Student: The target is a histone acetyltransferase from unclassified Halobacteriales.

Target sequence: MTDRLPVGGVQPSQPYVDATRLRSALSWFDADDPSYDPIPVIRLGEHDAAAARLDEPLDRPVALDGHTRALLAHLAGAETLRVERAEPDPALELDLDLYAECVGWCREAGVTRISDLVGRVVSPETFEREWIEQCHASPLYTGSEE

Starting minibinder sequence: MSEIFKELKELFVNIEGFEEILKGFNEVDSSKEDFEGMTLEEQIKALIRRLSKFSPDSEFVKEVVEKLEN

This is the structural model for those sequences.
């Protein structure tokens, strides 16, 4: 269930990290005690409908969440991330199409690994304007508050 | 844990006037087009430079920036 992957082996699903969330996470993050919640990942390329949305094949797991703590682990020098494999369900399958679109946006922005987020730490205002509003504008977005 | 990561953490967590500091994060960091070729230390220095861009002229911030330049 919980596993480890090379940091460079995880595809982000968001091209930004909120600077205030990063500060908050730094206050509790202990690089010497990796007790952070595992990064939820899924092999998006193995799901036919979602994979069909990608311009290029994707053979690496996609991080569904936890980009802030993954970035911190990377900055602290970790070579691997603690991950947990997510399993599809009907609600998650609807989300998989949106995640495929998000991966596409990441690729277009040059974000294919956690380290690509270092220059993409942004203010909460920019995070809302550039990321959250982009997601909400997608026809695939179902109107979730989160 | 590297010494420069400790400095990043101490700066990020303890810097006063963080709301003003956030102005340095209104855009992605365009000063480096390709972070893939950067060492971890260079990546952390890039973040520290963004933190210091709009910081008050404080002794703490000056000390951290000076360590990076040497």
């Amino acid at each position: 269930m919980t596993d480890r992957l090379p940091v460079g082996g995880v595809q982000p699903s968001q091209p930004y990290v909120d600077a205030t969330r990063l500060r908050s996470a730094l206050s509790w993050f202990d690089a010497d005690d990796p007790s952070y919640d595992p990064i939820p990942v899924i092999r998006l390329g193995e799901h036919d409908a979602a994979a069909a949305r990608l311009d290029e094949p994707l053979d690496r797991p996609v991080a569904l969440d936890g980009h802030t703590r993954a970035l911190l682990a990377h900055l602290a020098g970790a070579e691997t991330l603690r991950v947990e494999r997510a399993e599809p369900d009907p609600a998650l399958e609807l989300d998989l199409d949106l995640y495929a679109e998000c991966v596409g946006w990441c690729r277009e922005a040059g974000v294919t690994r956690i380290s690509d987020l270092v220059g993409r730490v942004v203010s909460p205002e920019t995070f809302e304007r550039e990321w959250i509003e982009q997601c909400h504008a997608s026809p695939l977005y179902t109107g979730s508050e989160e | 844990m590297s010494e420069i990561f400790k400095e990043l953490k101490e700066l990020f967590v303890n810097i006063e006037g963080f709301e003003e500091i956030l102005k340095g994060f209104n855009e992605v960091d365009s000063s480096k087009e390709d972070f893939e070729g950067m060492t971890l230390e260079e990546q952390i220095k890039a973040l520290i430079r963004r933190l210091s861009k709009f910081s008050p002229d404080s002794e703490f911030v000056k000390e951290v920036v000076e360590k990076l330049e040497n």

Tutor: All structures and binding effects here are computed estimates, which only experiments could confirm.

Student: What does the replacement L40E do in the binder?

Tutor: It is computed to be neutral. L40, in helix 3, rests against target H74 and L75. Glutamate keeps only H74, and binder L47 also loses touch with L75. Leucine therefore seems dispensable here, but the starting design remains the best design so far.

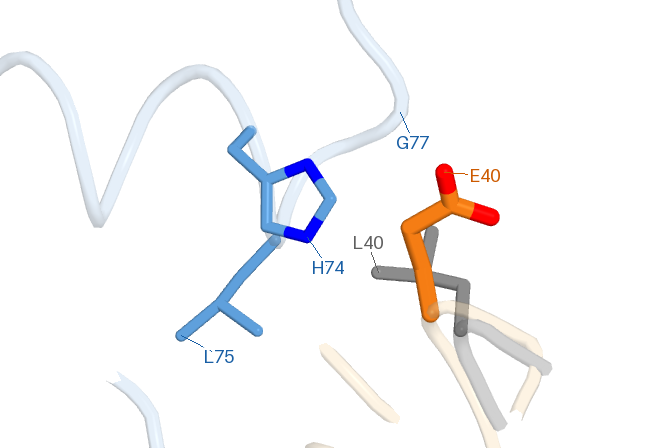
L40E beside target H74, L75 and G77, with the old side chain gray, the new one orange and target residues blue. In every panel, a dashed line is a polar contact in that particular model; the text follows the consensus of the predictions, so the two can differ.

Student: What about E36F?

Tutor: The predicted stability is about the same, so it is not kept. This loop glutamate only grazes target R113, whereas phenylalanine lies against it. An aromatic ring can pair well with arginine, but here that brings no evident benefit.

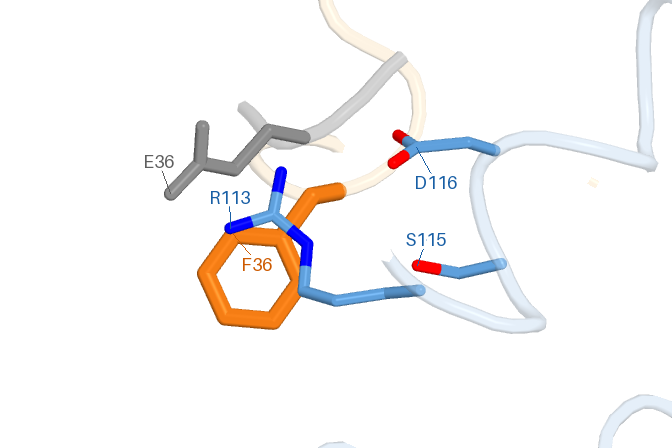
E36F near target R113, S115 and D116.

Student: How does a mutant with F5W, F18R and L40F fare?

Tutor: It is computed to be strongly unfavorable. Binder F5, in helix 1, originally nestles among target L26, F29, L75 and A76, while binder F18 leans on target R23. Larger rings at 5 and 40 might crowd L75, and arginine at 18 might repel R23. These are guesses, because the mutant cannot be placed reliably.

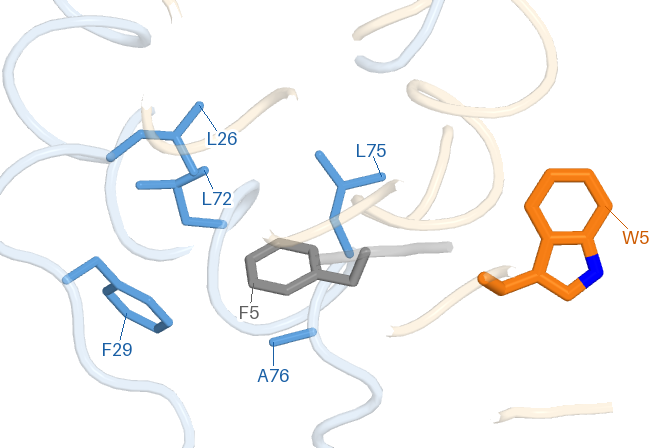
F5W laid onto the earlier pose, among target L26, F29, L75 and A76.

Student: And M1K, L22N, D29Q and Q43Y together?

Tutor: They are predicted to destabilize the complex greatly. Tyrosine at 43 trades the hydrogen bond to target H74 for one to the V118 backbone, and the binder shifts. Its K1 leaves target A31, and its N22 only skims target S123 and P124, though Q29 retains the backbone bond to target G119. Binder F5 loses target L75 and A76, and binder F12 loses target L22. That lost hydrophobic packing probably outweighs the new polar contacts.

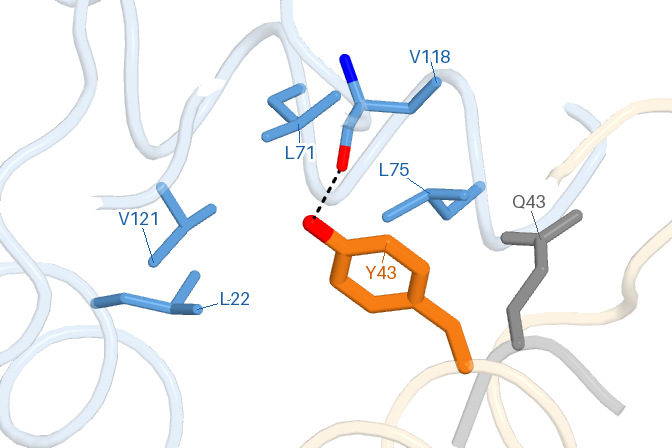
Q43Y near target L75, V118 and V121, with the old binder laid onto the new pose.

Student: What happens with L22Y, D29E, L40F and L47I?

Tutor: This combination is computed to be very unfavorable. The original leucines cover target S123 and P124 from position 22, H74 and L75 from 40, and L75, V118 and V121 from 47. Rings or different branching may fit poorly, but no dependable bound structure emerges to show which replacement matters.

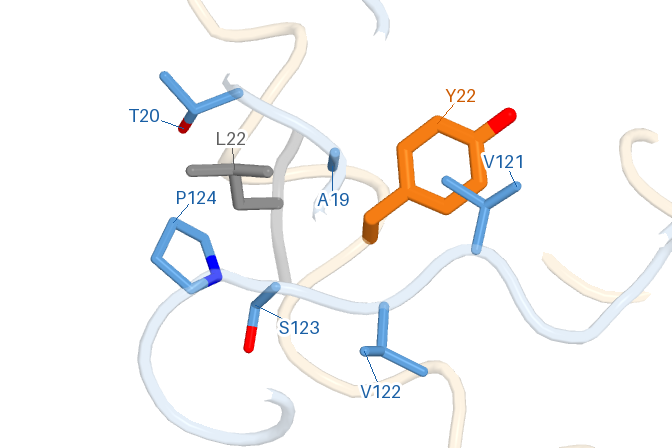
L22Y near target A19, S123 and P124.

Student: What about L8I, L40Y and Q43L?

Tutor: A large destabilization is predicted, with the binding arrangement left uncertain. Binder L8 hardly reached target L75 to begin with. Leucine at 43 cannot make glutamine's side-chain hydrogen bond to target H74, and position 40 again receives a bulky ring, so either could contribute.

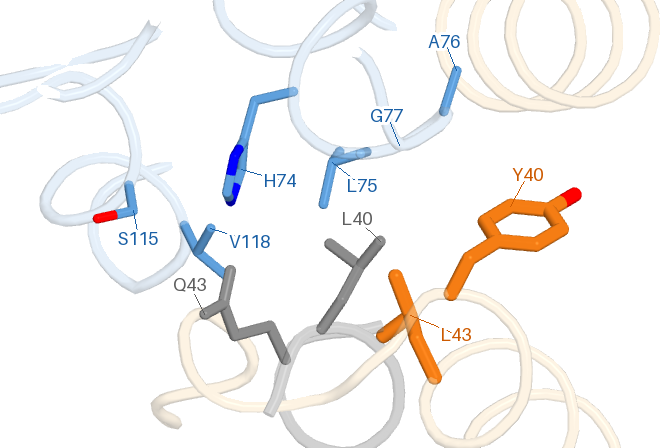
L40Y and Q43L laid onto the earlier pose, near target H74, L75 and V118.

Student: How do L8A, D29N and R50K turn out?

Tutor: They are computed to be highly unfavorable. Lysine preserves the hydrogen bond from binder position 50 to the backbone of target V121. However, binder N29 loses the backbone pairing with target G119, and A8 has no consistent target contact. A loosened loop may explain the result, despite a new salt bridge from binder K6 to target D32.

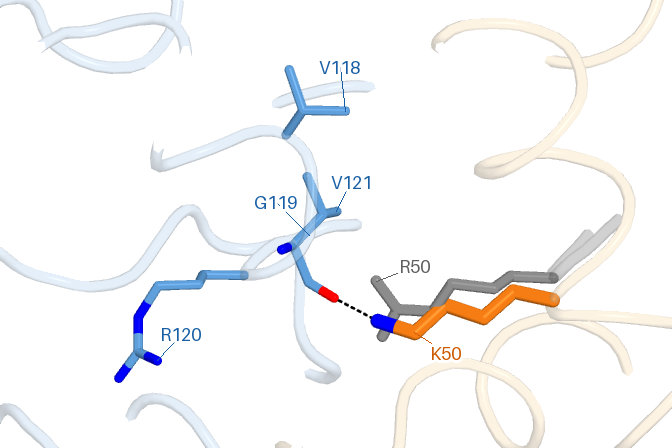
R50K beside target V118, G119, R120 and V121.

Student: What do L22V, N26S and L40V do?

Tutor: They are predicted to stabilize the complex, and this mutant becomes the best design so far. Binder residue 22 moves from target S123 and P124 to A19, which binder F18 now touches too. Serine at 26 drops the hydrogen bond to target S123 but keeps its backbone bond to T126, and valine at 40 retains target L75 without H74. The smaller side chains may let helix 2 settle against A19, though no single replacement can be credited.

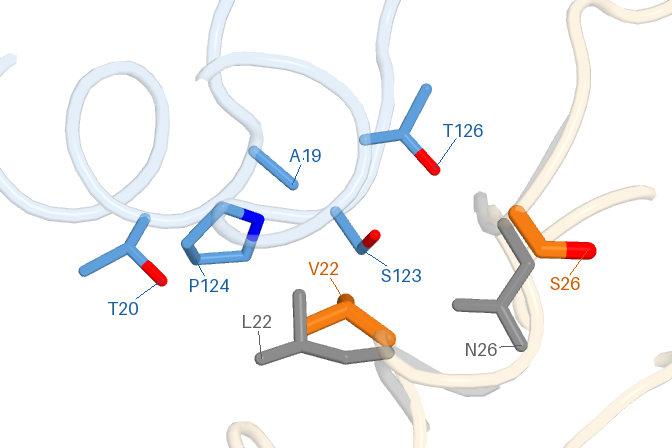
L22V and N26S near target A19, S123, P124 and T126.

Student: From that design, what about F5Y, F18A, E36Q and L47I?

Tutor: The set is computed to be unfavorable and is dropped. On the target, tyrosine at 5 loses F29, alanine at 18 loses A19, and isoleucine at 47 loses V121. Binder E36 forms a salt bridge with target R113 in the current model, and glutamine makes a hydrogen bond instead. Thinner packing across several sites is a plausible cause.

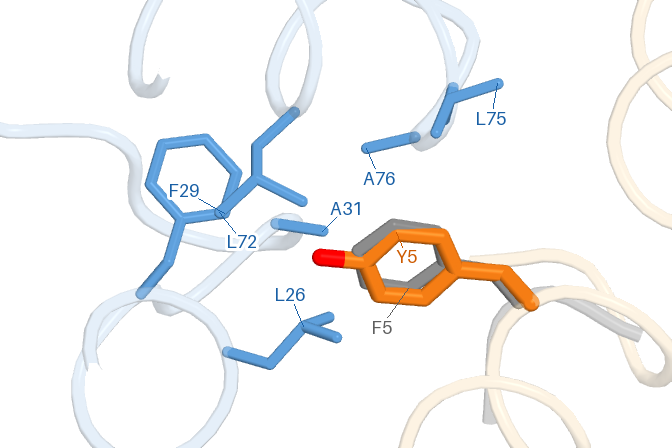
F5Y among target L26, F29, A31, L75 and A76.

Student: And F18W, Q43V and R50L?

Tutor: They are predicted to destabilize the complex severely, leaving no trustworthy placement. Valine and leucine cannot supply the side-chain hydrogen bonds that helix 3 made to target H74 and the V121 backbone. Tryptophan might also be too large beside target A19 and R23.

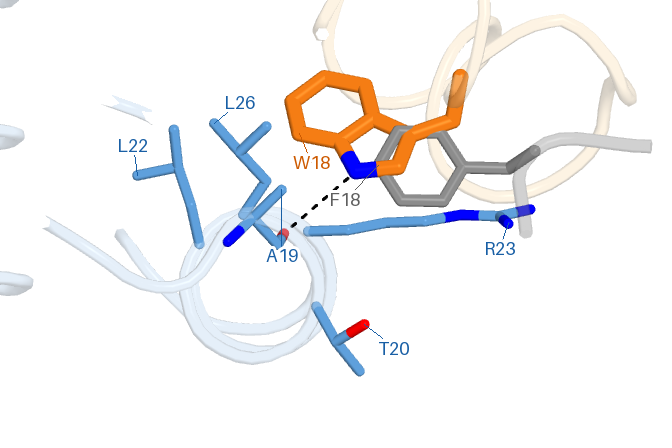
F18W near target A19, L22 and R23.

Student: What follows from M1I, F12Q, V22H and D29Y?

Tutor: The computed effect is strongly unfavorable. Binder F12 covered target L22 and L26, and binder V22 met target A19, so more polar side chains plausibly suit these nonpolar spots poorly. The mutant's position is too uncertain to check that.

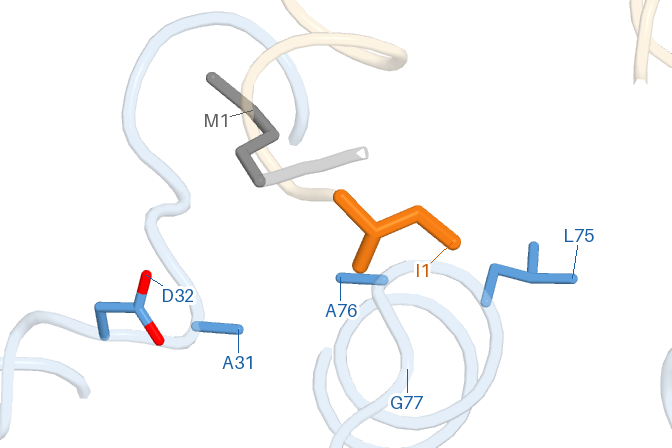
M1I near target A31, D32 and A76.

Student: What about M1S alone?

Tutor: It is computed to be favorable and joins the best design so far. The terminal methionine lay against target A31 and made a backbone hydrogen bond to D32, while serine only brushes these residues and A76. The gain belongs to this replacement, but the contacts do not explain it.

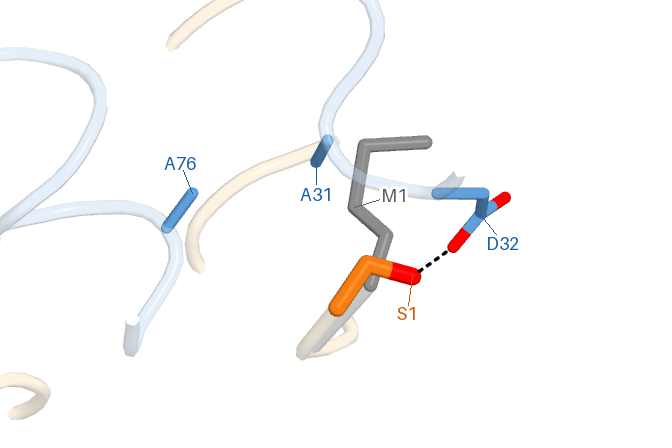
M1S near target A31, D32 and A76.

Student: How does the mutant with F5Y, V13L, E36S and L68I compare?

Tutor: It is predicted to stabilize the complex, so all four replacements carry forward. The longer leucine at 13 adds packing against target R23 while keeping L26 and S27. Binder E36 had no stable contact in the preceding model, whereas serine hydrogen-bonds to target S115 and D116. Tyrosine at 5 keeps its hydrophobic neighbors except target F29, and binder I68 makes no lasting target contact. Positions 13 and 36 offer possible explanations, but neither is isolated.

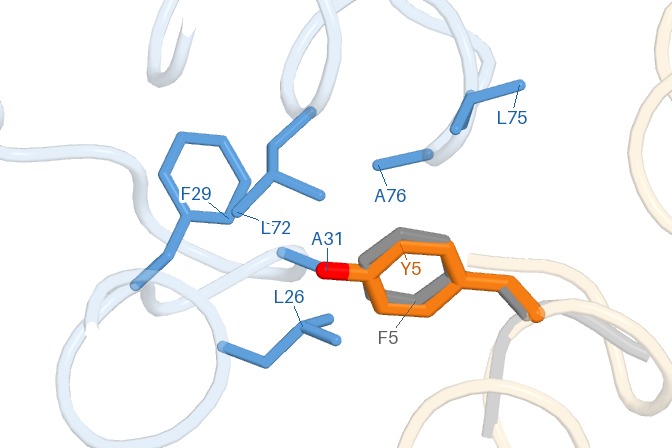
F5Y surrounded by target L26, F29, A31, L72, L75 and A76.

Student: What does S36A then do?

Tutor: It is computed to be neutral, and serine stays. Alanine still touches target S115 but loses the hydrogen bonds and the contact with R113. This suggests that serine's bonds, however attractive they look, contribute little.

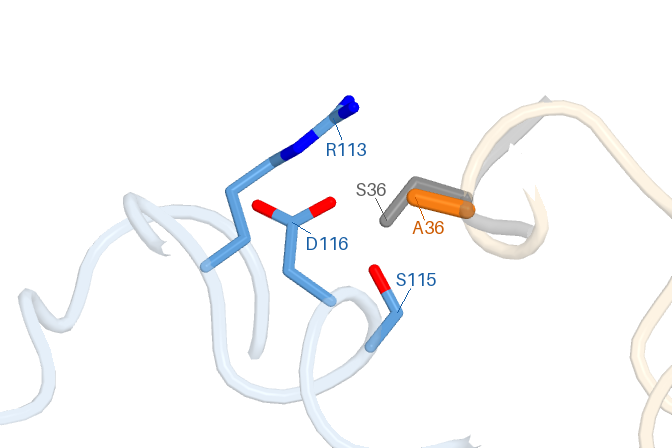
S36A beside target R113, S115 and D116.

Student: And F12M?

Tutor: Predicted stability is essentially unchanged, so phenylalanine remains. Methionine reaches the same target residues, L22, R23 and L26, and preserves the backbone hydrogen bond to R23. A flexible hydrophobic chain can apparently stand in for the ring.

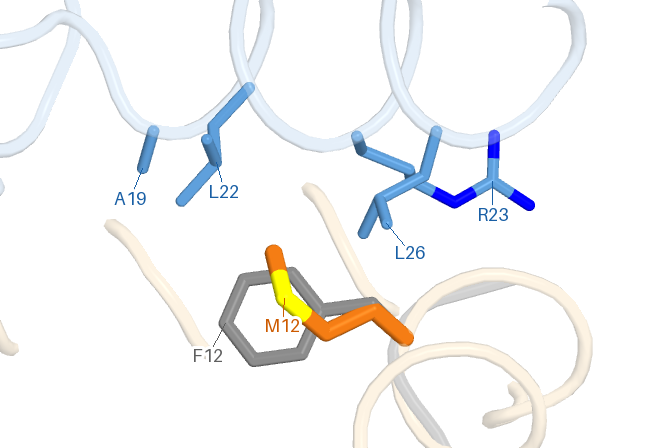
F12M against target L22, R23 and L26.

Student: What about V28P?

Tutor: It is predicted neither to stabilize nor to destabilize the complex, and is not adopted. Proline sits against target Y16 and R120 just as valine does, so this binder loop seems to accept a more restricted backbone.

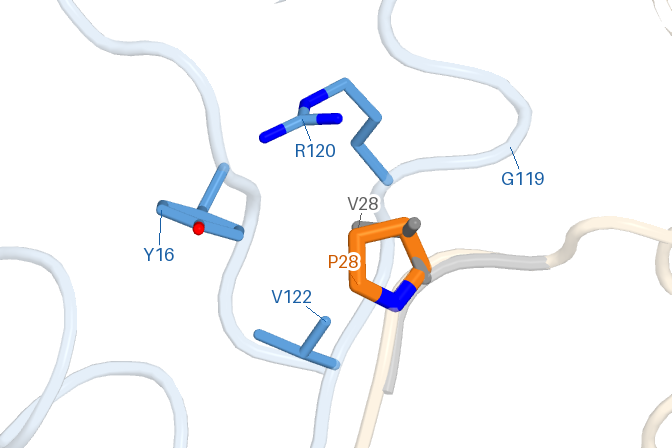
V28P beside target Y16 and R120.

Student: What comes of Y5F, S26N, S58N and F60K?

Tutor: Together they are computed to be neutral, leaving the best design so far unchanged. Phenylalanine at 5 regains target F29, asparagine at 26 keeps the backbone bond to target T126, and binder positions 58 and 60 have no persistent target contact. The tyrosine at 5 and serine at 26 thus appear inessential to the earlier gains.

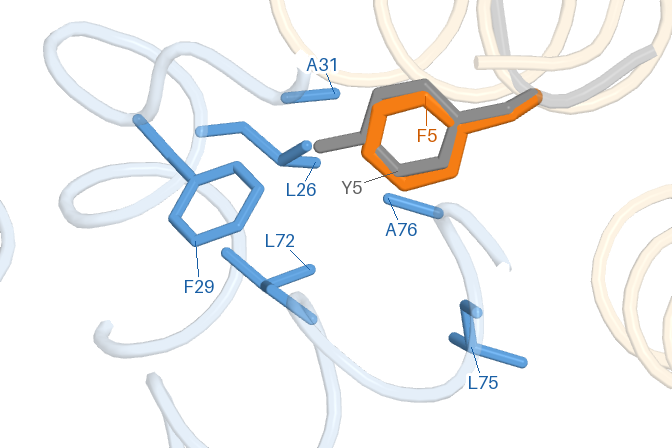
Y5F among target L26, F29, A31, L75 and A76.

Student: How about Y5A, F12I, K23F and L47V?

Tutor: They are predicted to destabilize the complex greatly. Alanine at 5 all but leaves its hydrophobic patch, isoleucine at 12 keeps only target L26, and valine at 47 scarcely reaches target V118. Binder F23 finds no steady partner. The binder shifts, and its F25 loses target V121 and V122. Shrinking several hydrophobic anchors at once is the likely cause.

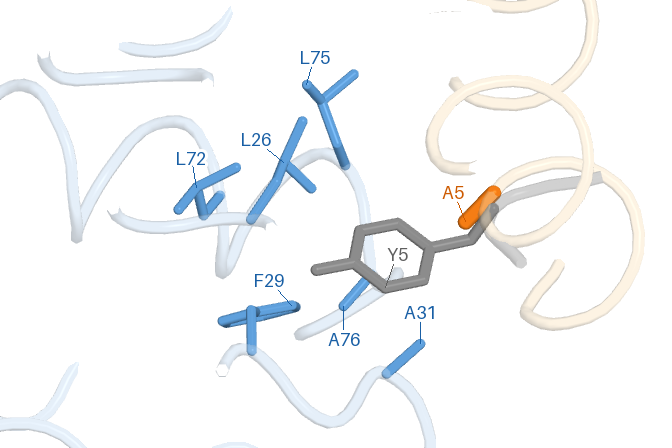
Y5A near target L26, F29, L75 and A76.

Student: And Y5V, E19A, F25Y and R50K?

Tutor: This mutant is computed to be very unfavorable, and its binding mode is unresolved. Valine may underfill the patch around target L26 and L75, while a hydroxyl at binder position 25 may disturb the fit along target V121 to S123. Binder E19 had no regular target contact, and K50 kept its hydrogen bond earlier, but neither replacement can be cleared.

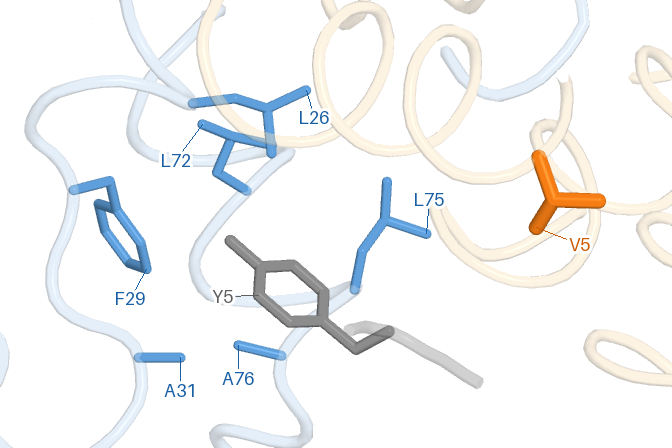
Y5V laid onto the earlier pose, near target L26, F29, L75 and A76.

Student: Which design is best overall?

Tutor: The one carrying M1S, F5Y, V13L, L22V, N26S, E36S, L40V and L68I. Its interface is modelled with confidence, and its complex is predicted to be far more stable than the starting one.

Final sequence: SSEIYKELKELFLNIEGFEEIVKGFSEVDSSKEDFSGMTVEEQIKALIRRLSKFSPDSEFVKEVVEKIEN

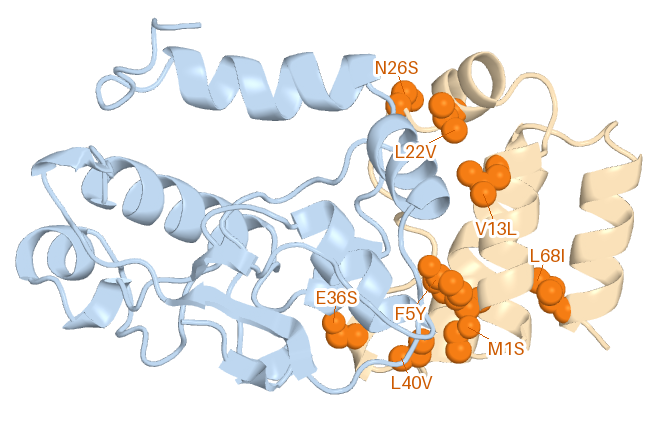
The whole final complex, with the target pale blue, the binder pale orange and side chains that differ from the start as orange spheres.

Student: What does this target want from a binder?

Tutor: The predictions favor substantial hydrophobic side chains on helix 1. That means phenylalanine or tyrosine at 5 against target L26, L75 and A76, phenylalanine or methionine at 12 against target L22 and L26, and possibly leucine at 13. On helix 2, F18 and a compact V22 cover target A19.

In the following binder loop, the favored designs pair the backbones of F25 and D29 with target S123 and G119, respectively, and accept valine or proline at 28. Binder F35, V40, I44 and L47 provide nonpolar cover around target L75, V118 and V121, while binder Q43 and R50 hydrogen-bond to target H74 and the V121 backbone. Serine is preferred to methionine at position 1, and position 36 is tolerant.

The predictions disfavor mutants that shrink the anchors at 5, 18 and 47, put a ring at 22 or 40, or remove the polar side chains at 43 and 50. Those warnings all come from combined replacements, so each position's share remains an inference.